# Minibinder variants against TsaE

The target is the tRNA threonylcarbamoyladenosine biosynthesis protein TsaE from Ezakiella.

Target sequence: MKFELKSLDDTTSIAKKIAEILESGDVVFLEGDLGTGKTTFVNEIAKIYGTLAKSPTFSLVNLYDGEKRISHIDLYRLETIDEAYNIGIEEILDDDTIKFIEWPEILGDEPFDLKLTFKYEDGKRVLYLEGDALKRGDF

Starting binder sequence: SEEEITKGVDFREAKKVALKEFHEEYHEIWRKRRRLVRATSSEEKKERYRKQFKINVKMLYLKYKKENQ

All structures here are computed models of the complex, and the binding outcomes are predicted from them, not measured.

## F to K at position 53

Introduced into the binder, F to K at position 53 lowers the predicted affinity. F53, in helix 4, has no lasting contact with the target, and the lysine variant cannot be placed reliably, so the contacts do not explain the loss.

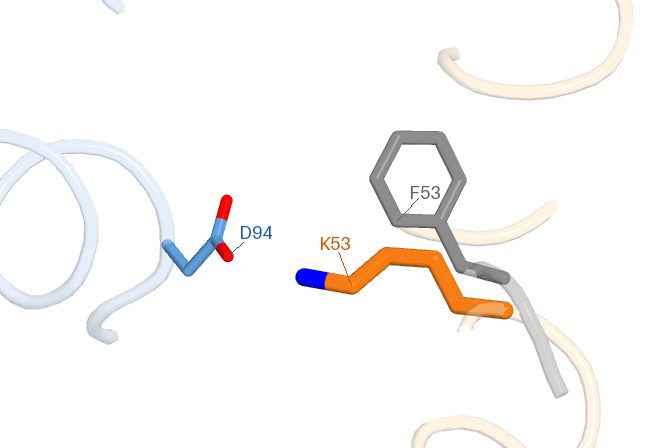
F to K at position 53, overlaid on the earlier pose near target D94, with the old side chain gray, the new one orange and target residues blue. Throughout, dashed lines are the polar contacts of just the one model drawn; the description keeps to bonds found in a majority of the models.

## W to K at position 30

The sequence containing W to K at position 30 is predicted to bind more loosely. In helix 3, W30 rests against target P111 and F112. Lysine gives no dependable pose, probably because a slim, charged side chain covers this nonpolar patch poorly.

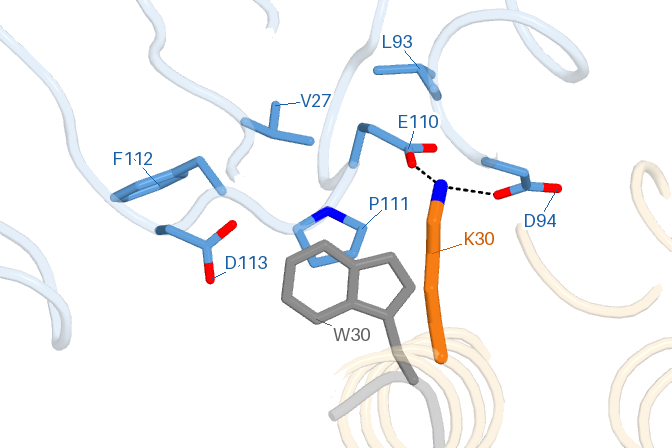
W to K at position 30, with target residues including V27, P111 and F112.

## R to L at position 50

With R to L at position 50, predicted recognition of the target is about the same. R50 forms a salt bridge with target D96 and a hydrogen bond to the D94 backbone, whereas leucine simply lies against D94. New contacts may compensate: binder R12 and K16 engage target Y85, and K16 pairs with target D82. The mutation is not kept.

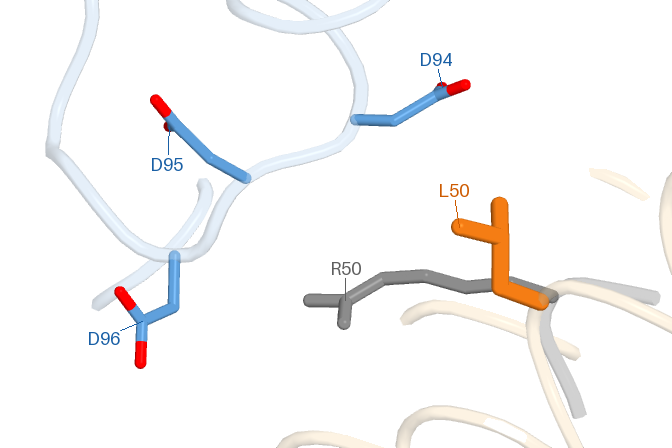
R to L at position 50, beside target D94, D95 and D96.

## W to L at position 30

The predicted affinity conferred by W to L at position 30 trails that of the best design so far, still the starting sequence. Leucine is nonpolar, yet no reliable pose emerges, suggesting that target P111 and F112 need more than hydrophobicity alone.

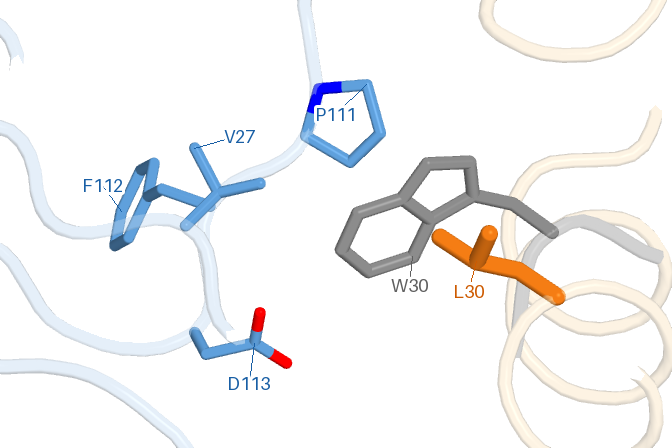
W to L at position 30, with target V27, P111, F112 and D113.

## Y to I at position 26 and R to Y at position 38

Together, Y to I at position 26 and R to Y at position 38 compromise the modeled affinity. Binder Y26 leans on target P111, while binder R38 forms salt bridges with target E23 and D26 and a hydrogen bond to the S24 backbone. The variant's placement is uncertain, and neither mutation can be blamed alone.

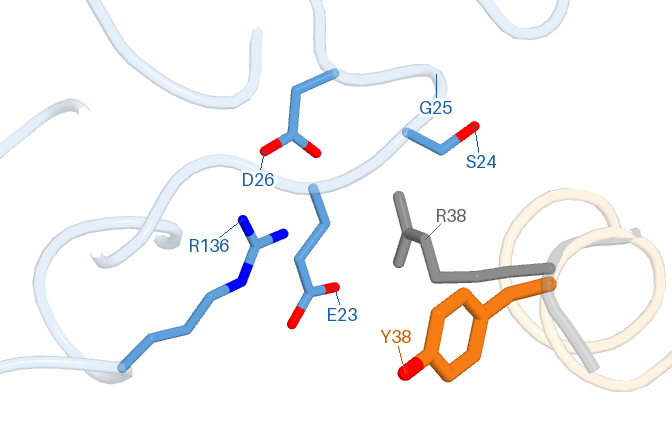
R to Y at position 38, overlaid on the earlier pose near target E23, S24 and D26.

## R to I at position 50

The sequence containing R to I at position 50 is expected to bind about as tightly as before. Isoleucine gives up arginine's contacts with target D94 and D96, and binder K46 loses its salt bridge to D96. Possibly offsetting this, binder E43 no longer sits near that like charge, and binder K16 reaches target D82 and Y85. Arginine stays.

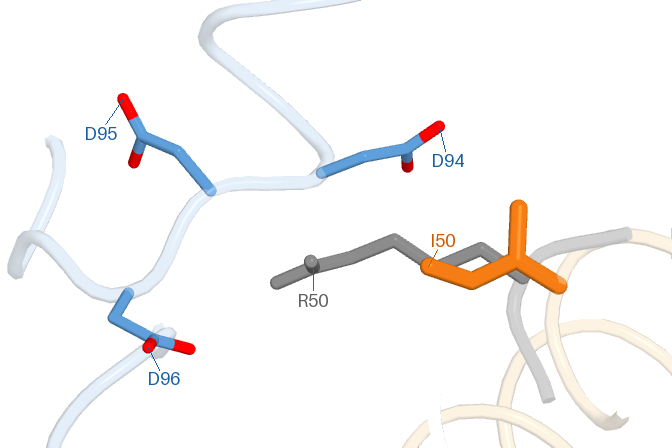
R to I at position 50, beside target D94, D95 and D96.

## K to N at position 15

In the variant with K to N at position 15, computed recognition is essentially intact. The salt bridge from helix 2 to target E110 disappears, and asparagine finds no stable partner. The binder also sits differently, which makes the bridge's value hard to judge. Lysine is retained.

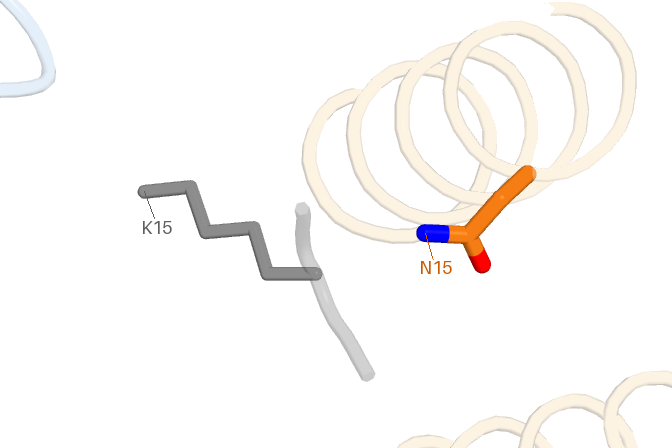
K to N at position 15, with the old binder overlaid on the new pose and no target residue close enough to draw.

## Y to N at position 26

The modeled affinity with Y to N at position 26 falls below that of the best design so far. No clear binding arrangement emerges. Small, polar asparagine probably cannot replace the tyrosine ring against target P111.

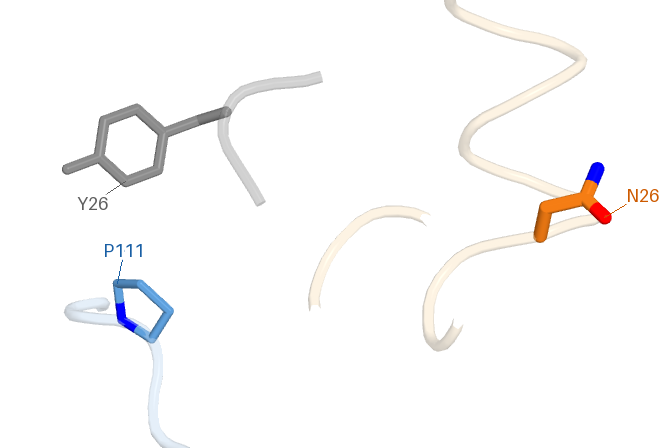
Y to N at position 26, overlaid on the earlier pose near target P111.

## W to I at position 30

Placed in the binder, W to I at position 30 weakens the predicted affinity. Like lysine and leucine, isoleucine leaves the pose unresolved, which suggests that target P111 and F112 favor tryptophan's broad, flat ring.

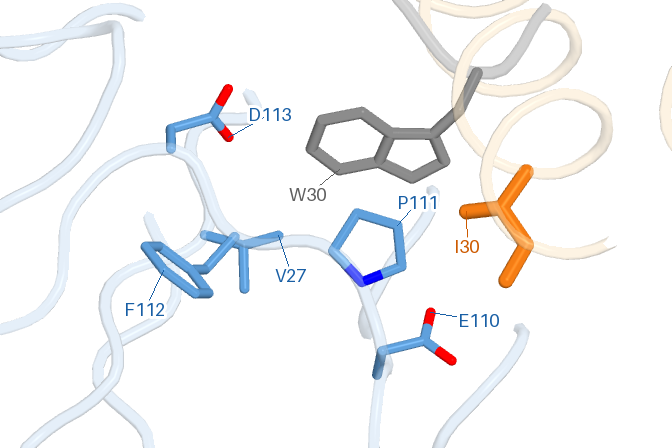
W to I at position 30, with target residues including P111, F112 and D113.

## R to H at position 12

The sequence containing R to H at position 12 is predicted to bind less tightly. In helix 2, R12 lies against target Y85 and forms a salt bridge with target E90. Histidine, shorter and mostly neutral, may lack the reach and charge for this, and the variant has no trustworthy pose.

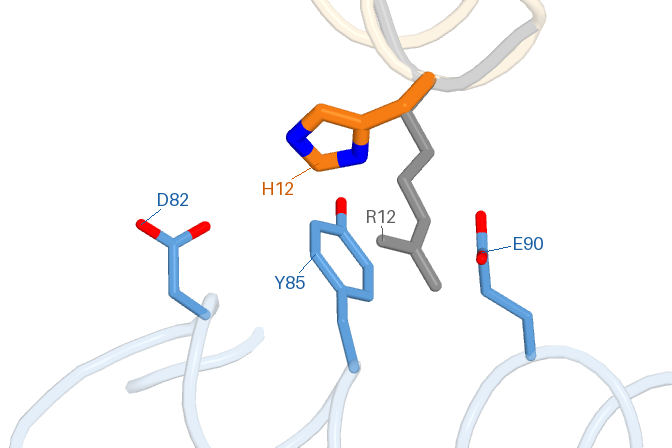
R to H at position 12, overlaid on the earlier pose near target D82, Y85 and E90.

## R to H at position 12 and R to N at position 31

With R to H at position 12 and R to N at position 31, modeled recognition is poorer. The mutations remove the charges that pair with target E90 and D132, respectively, and the placement is uncertain. Since histidine is already unfavorable alone, the effect of asparagine is unknown.

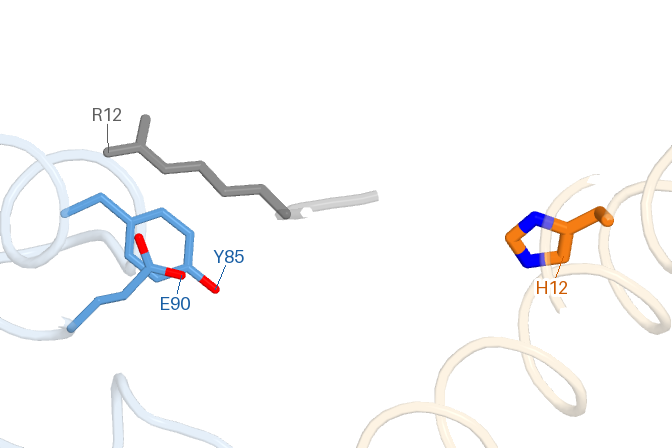
R to H at position 12 in the double variant, overlaid on the earlier pose near target Y85 and E90.

## R to I at positions 33 and 38

The expected affinity conferred by R to I at positions 33 and 38 trails that of the best design so far. Binder R33 pairs with target D94, and binder R38 with target E23 and D26. Isoleucine cannot form salt bridges, which may explain why no firm pose appears, although the two effects cannot be separated.

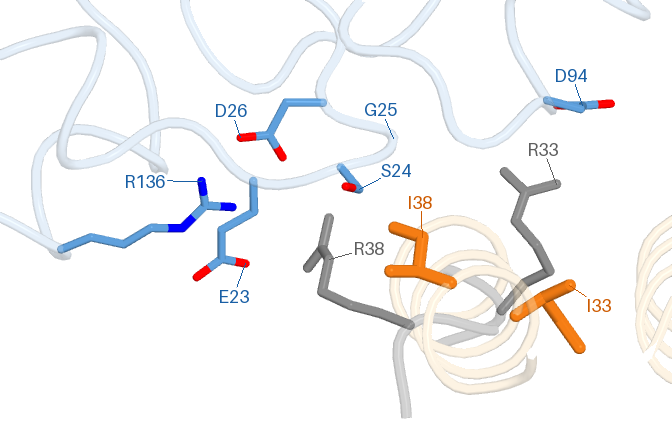
R to I at positions 33 and 38, with target residues including E23, D26 and D94.

## K to Q at position 15 and L to V at position 19

Introduced together, K to Q at position 15 and L to V at position 19 reduce the computed affinity. Glutamine removes the charge facing target E110, valine shortens the side chain resting on target D109, and the pose becomes unreliable. Asparagine is tolerated at position 15, so charge loss alone seems an incomplete explanation.

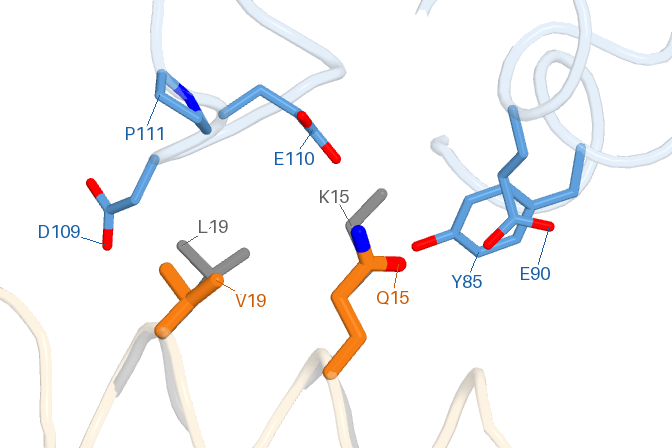
K to Q at position 15 and L to V at position 19, overlaid on the earlier pose near target E90, D109 and E110.

## R to K at position 34

The sequence containing R to K at position 34 is predicted to bind more tightly. Lysine keeps the salt bridges from helix 3 to target D26 and D113. It loses a hydrogen bond to the target G25 backbone but no longer lies close to target R136, so reduced repulsion may explain the gain. This variant becomes the best design so far.

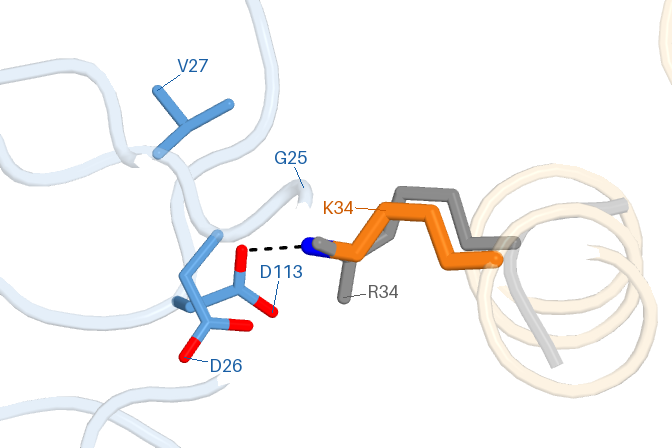
R to K at position 34, with target G25, D26, V27 and D113.

## K to Q at position 16

With K to Q at position 16 added to that design, predicted recognition is better. K16 has no consistent target partner there, and glutamine only grazes target I81 and Y85. A neutral side chain may suit these largely nonpolar neighbors, though such light contact explains little. The mutation is carried forward.

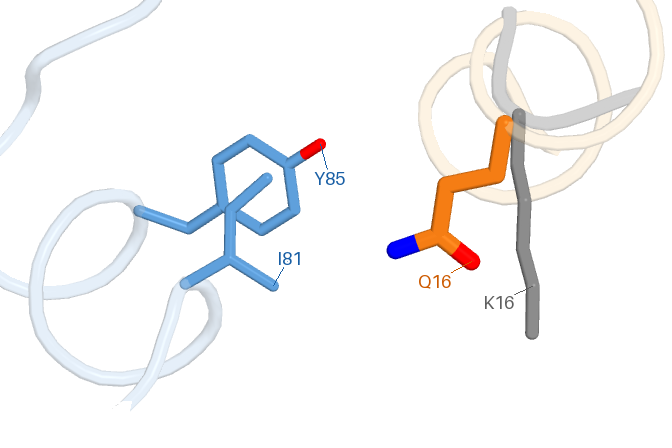
K to Q at position 16, beside target I81 and Y85.

## H to V at position 27 and F to K at position 53

The predicted affinity conferred by H to V at position 27 and F to K at position 53 exceeds that of the best design so far. Valine only brushes target P111, where histidine sits more firmly. Unlike phenylalanine, K53 engages the target, forming salt bridges with E90 and D94. Binder H23 and R33 also gain hydrogen bonds to the target backbone at D109 and D94, respectively.

Both mutations are kept. Because K53 alone is unfavorable in the starting sequence, any benefit from it seems to depend on the changes at binder positions 16, 27 or 34.

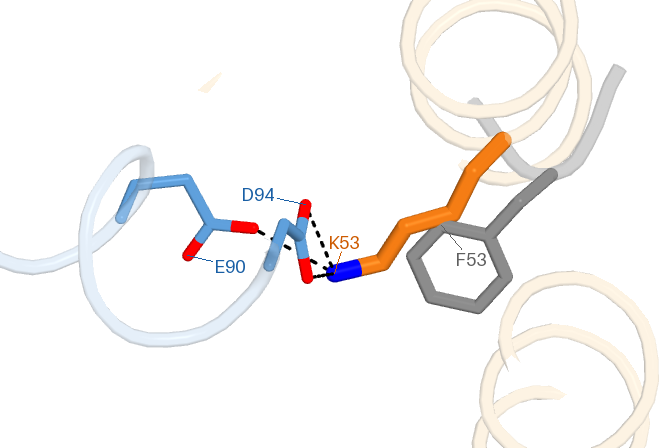
F to K at position 53, beside target E90 and D94.

## The combined mutations

The best design overall carries K to Q at position 16, H to V at position 27, R to K at position 34 and F to K at position 53. It is predicted to bind far better than the starting sequence, with a confidently modeled interface.

Final sequence: SEEEITKGVDFREAKQVALKEFHEEYVEIWRKRKRLVRATSSEEKKERYRKQKKINVKMLYLKYKKENQ

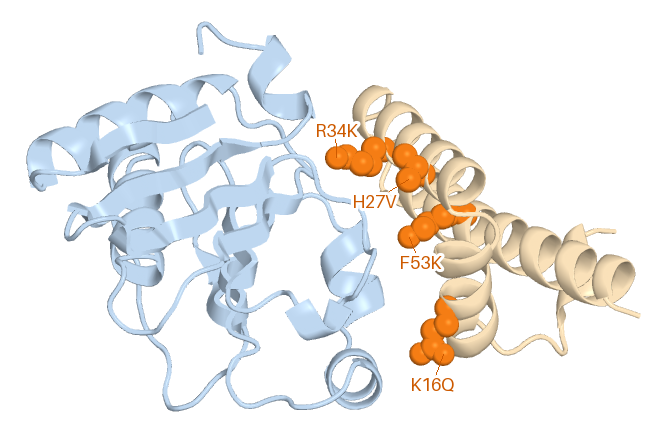
The whole final complex, with the target pale blue, the binder pale orange and the mutated side chains as orange spheres.

## What the predictions favor

The predictions favor aromatic packing surrounded by positive charge. Binder W30 covers target P111 and F112, with binder Y26 alongside. Binder R12, R31, R33, K34, R38 and K53 meet the target's acidic side chains, although the variants test R31, R33 and R38 only in paired mutations.

Lysine is preferred to arginine at position 34, near target R136, and glutamine to lysine at position 16. K53 is favored only in the company of the other retained mutations. Position 50 tolerates leucine or isoleucine, and position 15 asparagine, without predicted gain. The models argue against smaller, nonaromatic residues at position 30, asparagine at 26, histidine at 12, and removing the charges at 33 and 38 together.